Designing a minibinder against the cobalamin B12-binding domain-containing protein McmA2

Target sequence: MGGHEVVYTGLRKTPAEIVRATMDEDAAALGLSTLSGAHDVLIPAICQGLLDEGLSGILVFAGGIIPASDRSALHDLGIRAIFGPGTKTSEILDFLNEVSSRKDSGEPVGVGESSKWRWE

Starting binder sequence: SRKMEVLKMAIDNFLEPERELIAEEKVGGVVVMIIKEDEDGKDVTVTVYSAEGERREFRSNPN

Predicted starting complex, target first:
Amino acid sequence: MGGHEVVYTGLRKTPAEIVRATMDEDAAALGLSTLSGAHDVLIPAICQGLLDEGLSGILVFAGGIIPASDRSALHDLGIRAIFGPGTKTSEILDFLNEVSSRKDSGEPVGVGESSKWRWE
Amino acid sequence: SRKMEVLKMAIDNFLEPERELIAEEKVGGVVVMIIKEDEDGKDVTVTVYSAEGERREFRSNPN
Repeated sequence: MGGHEVVYTGLRKTPAEIVRATMDEDAAALGLSTLSGAHDVLIPAICQGLLDEGLSGILVFAGGIIPASDRSALHDLGIRAIFGPGTKTSEILDFLNEVSSRKDSGEPVGVGESSKWRWE
Repeated sequence: SRKMEVLKMAIDNFLEPERELIAEEKVGGVVVMIIKEDEDGKDVTVTVYSAEGERREFRSNPN
């Protein structure tokens, strides 16, 4: 007999679900913003999940409330930009335009690619 | 352009919780912004998941 699927609205996305969505959308870039310290657990798990799935070419940027002392660790994960509180939309647009320019020039921008480039 | 307008709308949505938190001191999970470009780079589809998991989609090409 026909089945039915229970659809959950999803109150929070797990790292695996975020990686899955990134794959399913065939994404070029992934932005992650946190307001509650998720950067120390969830963001690293997402980045590792991307690498585990062979998605090293995905551009990853972060935002929200991220203490200055934690930013070097996020950059070491391959995150190319960190946008703190009060970031204007134009700043992120400028960053995305720079990413496009670098990709057109053959420069690596992905989370798992060998590069020391970071915005700002 | 349409692509830039869509990116602006999606980025505004991505930043909205931070702007609201300053006013209300709320806490939450992770806001996720997924950017997909078409093969020509002329069109973009951006998906934003709120910290509560609500999905919104912004397309520069309605097809």

All structures here are computed, and every effect on binding is judged from those models rather than measured.

1. What happens when binder Arg19 to Gln is combined with Met33 to Lys? Arg19, in the helix, only grazes target Thr87 and Thr89. Met33, in the first strand, rests against target Gly31 and shares backbone hydrogen bonding with it.

Prediction: The variant ranks far worse than the starting design and has no reliable modelled placement on the target. A charge beside the paired strands could be costly to bury, although this variant cannot separate the two mutations.

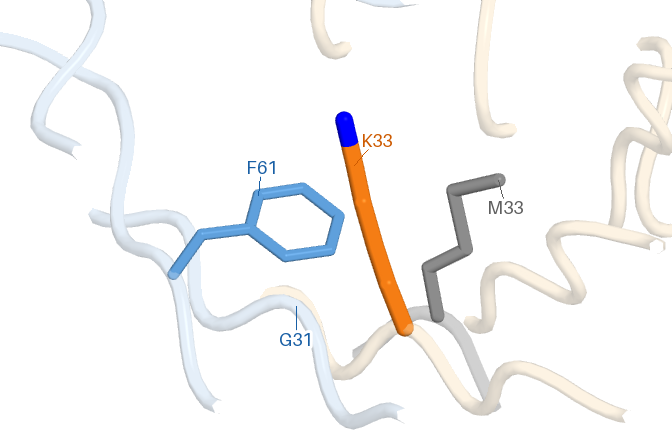
Binder Met33 to Lys near target Gly31 and Phe61, with the old side chain gray, the new one orange and target residues blue. Throughout, dashed lines are the polar contacts of just the one model drawn; the text goes by what most predictions agree on, which may be fewer bonds.

2. How does binder Ile35 to Leu fare? This first-strand isoleucine makes backbone hydrogen bonds with target Ala28 and Ala29, and its side chain meets Ala29 and Leu96.

Prediction: The rank is essentially unchanged. Leucine keeps the backbone bonds and the Ala29 contact but loses Leu96, while binder Met33 picks up target Phe61. The preserved strand pairing may matter more than where the side chain branches.

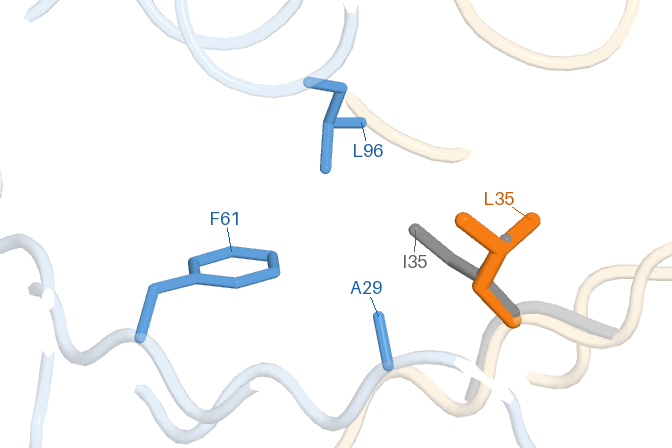
Binder Ile35 to Leu, with target Ala29, Phe61 and Leu96.

3. What does binder Arg55 to Phe do? The arginine, in the third strand, forms a salt bridge with target Glu25.

Prediction: This variant ranks level with the starting design. The salt bridge disappears and the ring lies against target Tyr8. Either the new contact compensates, or the charge pair contributes little.

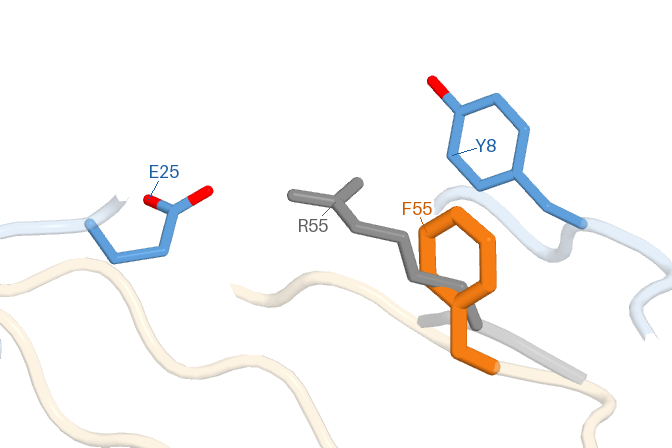
Binder Arg55 to Phe, with target Tyr8 and Glu25.

4. What follows from binder Phe14 to Gln? The ring projects from the helix onto target Gly31, Leu32, Ser33, Phe61 and Ile92.

Prediction: The rank hardly moves, even though glutamine makes no lasting contact. Binder Met4, Leu7 and Ile35 gain contacts with target Asn97, Leu96 and Phe61, respectively, which may offset the missing ring.

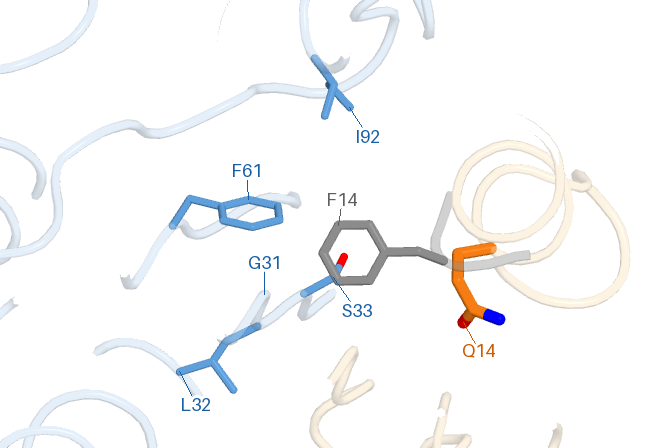
Binder Phe14 to Gln, with target Gly31, Leu32, Ser33, Phe61 and Ile92.

5. What about binder Leu7 to Ile together with Arg55 to Leu? Helical Leu7 brushes target Leu93 and Leu96, while Arg55 pairs with target Glu25.

Prediction: The pair neither outperforms nor underperforms the starting design in silico. Ile7 settles against Leu93, and Leu55 makes a backbone hydrogen bond with target Val7. Once again, the salt bridge looks dispensable.

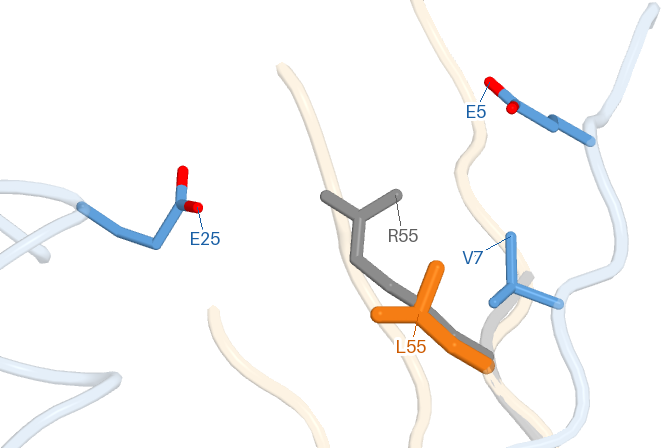
Binder Arg55 to Leu, with target Glu5, Val7 and Glu25.

6. What is the effect of binder Met33 to Gln alone? The methionine contacts target Gly31 through both packing and backbone hydrogen bonding.

Prediction: The mutation is predicted to diminish binding sharply, and the model finds no trustworthy arrangement of the complex. Glutamine is close to methionine in size but polar. Together with the Lys33 variant, this suggests that the spot near target Gly31 and Phe61 needs a nonpolar side chain.

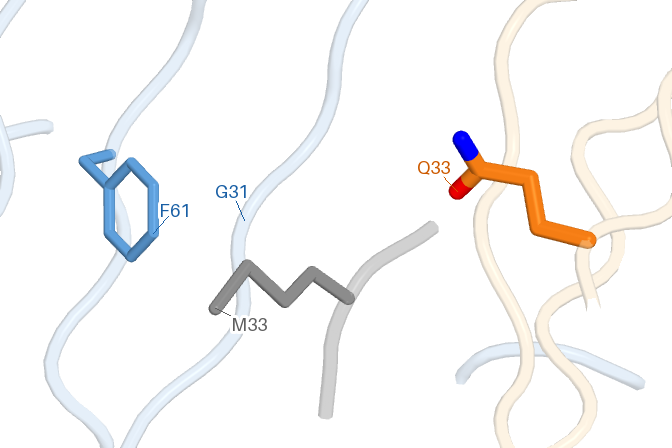
Binder Met33 to Gln, with the variant overlaid on the earlier design's pose beside target Gly31 and Phe61.

7. How does binder Leu21 to Trp compare? The leucine sits late in the helix and touches target Leu35.

Prediction: It ranks higher than the starting design and becomes the best design so far, so Trp21 is carried forward. The tryptophan has no persistent contact with the target in this model, which leaves the gain unexplained.

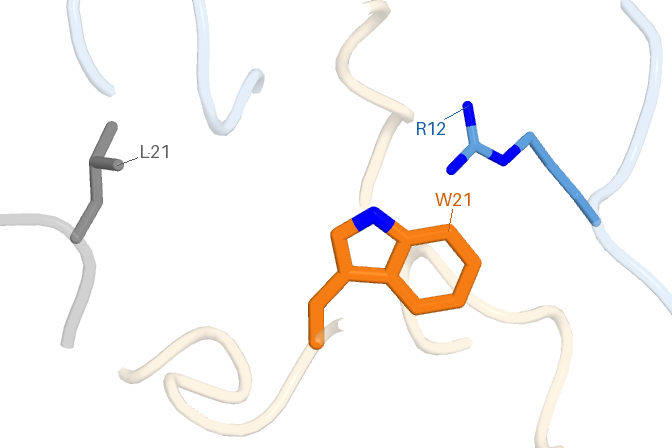
Binder Leu21 to Trp near target Arg12, with the earlier binder overlaid on the variant's pose.

8. With Trp21 in place, what does binder Arg55 to Phe do? Arg55 still forms its salt bridge with target Glu25.

Prediction: There is no real change in rank, and Arg55 stays. The ring meets target Val6 and Tyr8, and binder Val27 gains a contact with target Ser36. Position 55 appears to accept either a charged or a hydrophobic side chain.

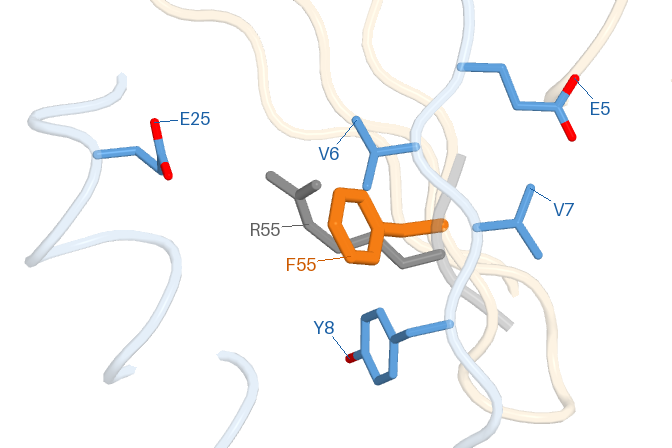
Binder Arg55 to Phe, with target Glu5, Val6, Val7, Tyr8 and Glu25.

9. What comes of binder Glu25 to Asp? This glutamate lies in the loop after the helix and has no regular partner on the target.

Prediction: The variant outperforms the best design so far in silico, and Asp25 is kept. Aspartate also stays clear of the target. Elsewhere, binder Glu18 gains a contact with target Gly64, and binder Gly28 loses its hydrogen bond to target Ser36. The effect is probably indirect, perhaps through the shape of the loop.

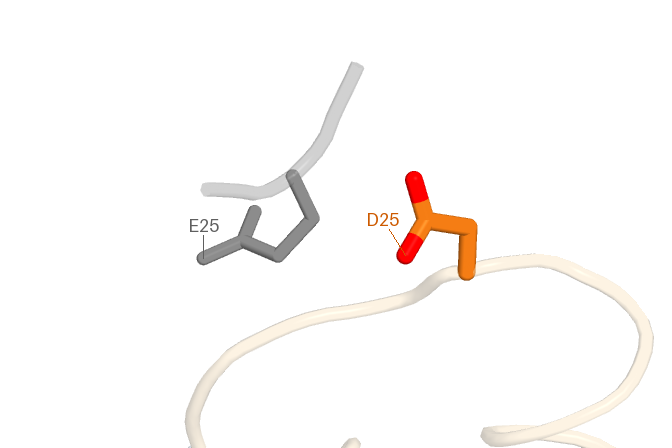
Binder Glu25 to Asp, with the earlier binder overlaid on the variant's pose and no target residue close enough to draw.

10. How do binder Phe14 to Tyr and Lys26 to Trp fare together? Phe14 now lies against target Gly31, Leu32, Ser33 and Phe61, while Lys26, in the loop, skims target Leu35.

Prediction: They rank much lower than the best design so far. Tyr14 holds no consistent contact. Trp26 reaches Leu35, but binder Trp21 loses the contacts it has by now made with target Thr34 and Leu35. The tryptophans may compete for this surface, though either mutation could contribute to the drop.

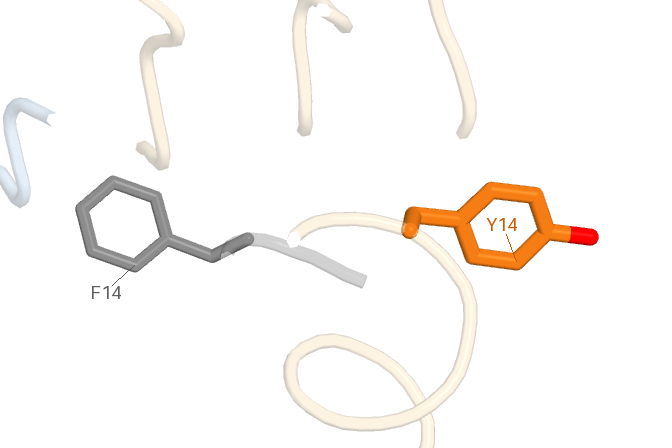
Binder Phe14 to Tyr, with the earlier binder overlaid on the variant's pose and no target residue within drawing range.

11. And binder Phe14 to Tyr by itself? This adds only a hydroxyl to the ring that meets target Gly31, Leu32, Ser33 and Phe61.

Prediction: It ranks worse, though by less than the pair, suggesting that Trp26 adds a cost there. Tyrosine keeps the ring's contacts, adds target Ile92 and hydrogen-bonds to the Leu32 backbone. However, binder Trp21 loses target Ser33 and Thr34, and binder Glu18 loses target Gly64. Fitting in the hydroxyl may displace the helix, whereas the flexible glutamine tried earlier could simply turn away.

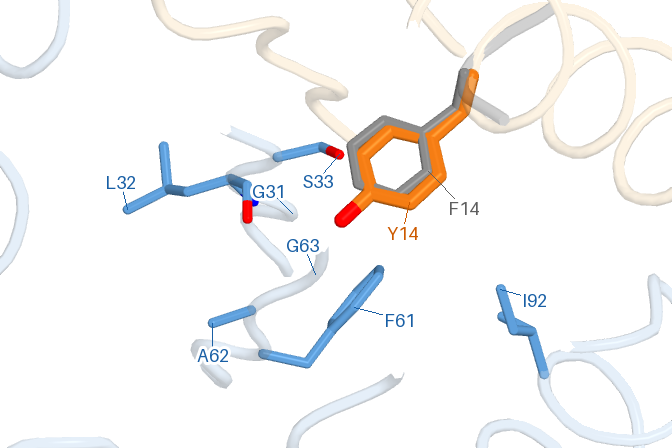
Binder Phe14 to Tyr, with target Gly31, Leu32, Ser33, Phe61, Ala62, Gly63 and Ile92.

12. What happens with binder Pro17 to Ser plus Val30 to Ser? Pro17, within the helix, has no settled contact with the target. Val30, just before the first strand, nestles against target Leu32, Thr34 and Leu42.

Prediction: The combination is predicted to boost binding, and both serines are carried forward. Ser17 remains off the target, and Ser30 only grazes target Ile18, Ser33, Thr34 and Leu42. Binder Glu18 gains target Ser33 and binder Ile22 gains target Leu35, while Phe14 loses some packing. Removing a proline may relax the helix, but neither mutation is tested alone.

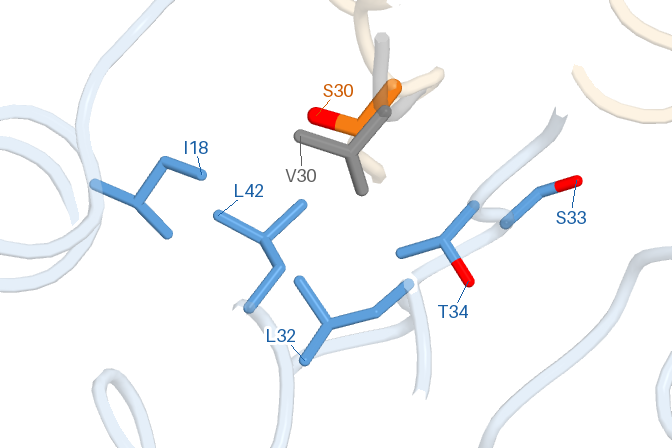
Binder Val30 to Ser, with target Ile18, Leu32, Ser33, Thr34 and Leu42.

13. What is the result of binder Ile11 to Phe with Tyr49 to Met? Helical Ile11 fits against target Thr89, Ile92 and Leu93, and Tyr49, in the second strand, leans on target Lys13.

Prediction: This variant underperforms badly in silico. Phe11 reaches target Phe61 and Leu96 but gives up Leu93, and binder Ile35 loses Leu96. Met49 makes only glancing contact with target Lys13 and Ala21. Crowding by the new ring, loss of the tyrosine's broad face, or both could be responsible.

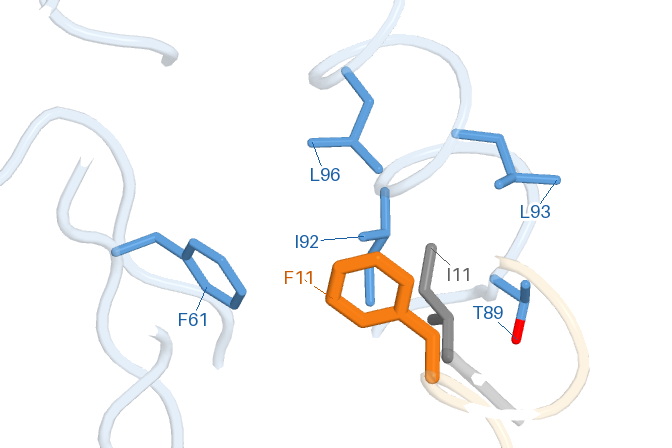
Binder Ile11 to Phe, with target Phe61, Thr89, Ile92, Leu93 and Leu96.

14. How about binder Ile22 to Leu with Glu52 to Phe? Ile22, late in the helix, contacts target Leu35 and Ile65. Glu52, in a loop, is just within reach of target Leu11.

Prediction: The rank stays about the same, and neither mutation is kept. Leu22 retains Ile65 but loses Leu35, and Phe52 still only brushes Leu11. A larger hydrophobic group seems to offer little when it finds no surface to cover.

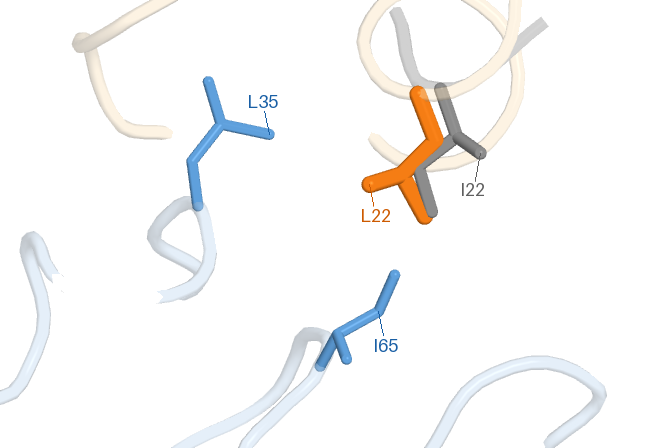
Binder Ile22 to Leu, with target Leu35 and Ile65.

15. What do binder Trp21 to Met and Ser30 to Val do together? Trp21 now rests on target Leu35, and Ser30 lightly contacts target Ile18, Ser33, Thr34 and Leu42.

Prediction: The variant ranks better and replaces the best design so far. Met21 lies along Ser33, Thr34 and Leu35, while the restored Val30 fits against Ile18, Leu32, Thr34 and Leu42. Binder Phe14 regains target Phe61, and binder Glu52 forms a backbone hydrogen bond with target Leu11. Closer nonpolar packing is a plausible reason, but the credit cannot be divided between the mutations.

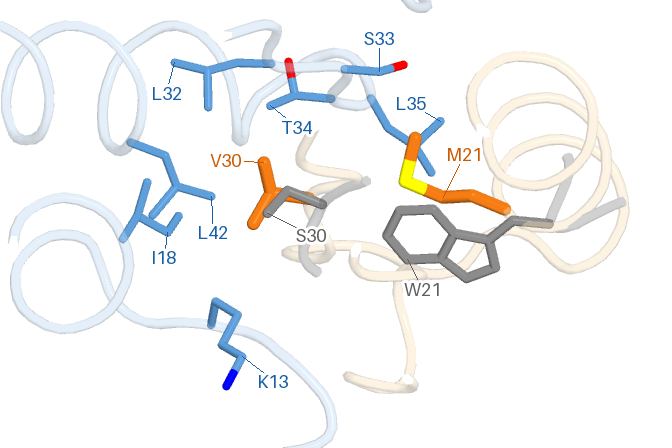
Binder Ser30 to Val and Trp21 to Met, with target Lys13, Ile18, Leu32, Ser33, Thr34, Leu35 and Leu42.

16. What is the effect of binder Leu15 to Met with Val30 to Ala? Helical Leu15 touches target Ile92, and Val30 sits among target Ile18, Leu32, Thr34 and Leu42.

Prediction: The pair ranks about even with the best design so far and is not kept. Met15 adds target Thr87, while Ala30 keeps only faint contacts. The changes may cancel, or position 30 may simply tolerate small residues, as the serine variant suggests.

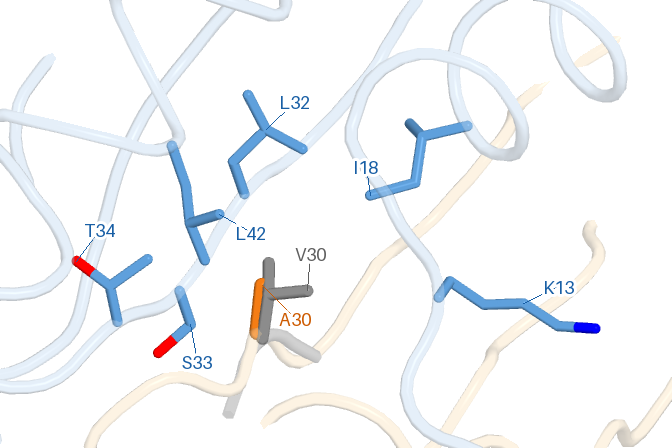
Binder Val30 to Ala, with target Lys13, Ile18, Leu32, Ser33, Thr34 and Leu42.

The best design overall is variant 15, which ranks far higher than the start and has a confidently predicted interface. Its net mutations are Pro17 to Ser, Leu21 to Met and Glu25 to Asp.

Final binder sequence: SRKMEVLKMAIDNFLESEREMIAEDKVGGVVVMIIKEDEDGKDVTVTVYSAEGERREFRSNPN

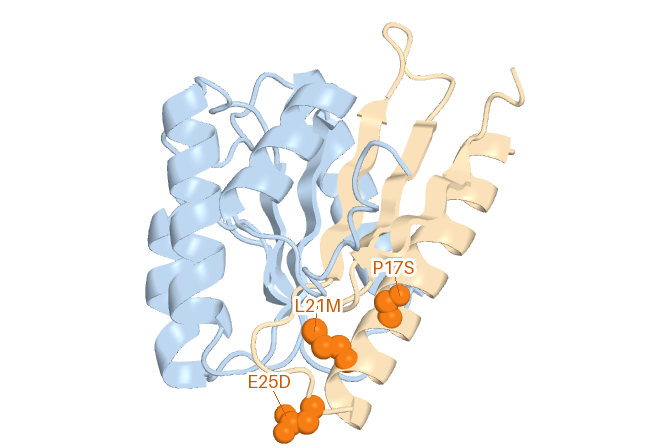
The whole final complex, with the target pale blue, the binder pale orange and side chains that differ from the start as orange spheres.

What does this target want from a binder? The predictions favor a strand in which binder Val31, Met33 and Ile35 pair through their backbones with target Ser33, Gly31, Ala28 and Ala29. Nonpolar side chains accompany that pairing, with Met33 against target Phe61 and binder Val30 and Val32 against target Ile18 and Leu32.

They also favor a largely hydrophobic helix face. Binder Leu7, Ile11 and Leu15 cover target Ile92 and Leu93, Phe14 meets target Phe61, and Met21 and Ile22 cover target Leu35. Binder Asp12 and Glu18 add hydrogen bonds to target Thr89 and Ser33, respectively. Away from the target, Asp25 is favored, as is Ser17, though only ever in company with other mutations.

The models argue against a polar residue at binder position 33, tyrosine at 14 (especially with Trp26), and Phe11 combined with Met49. Position 55 is permissive, and extra contacts alone do not ensure better predicted binding.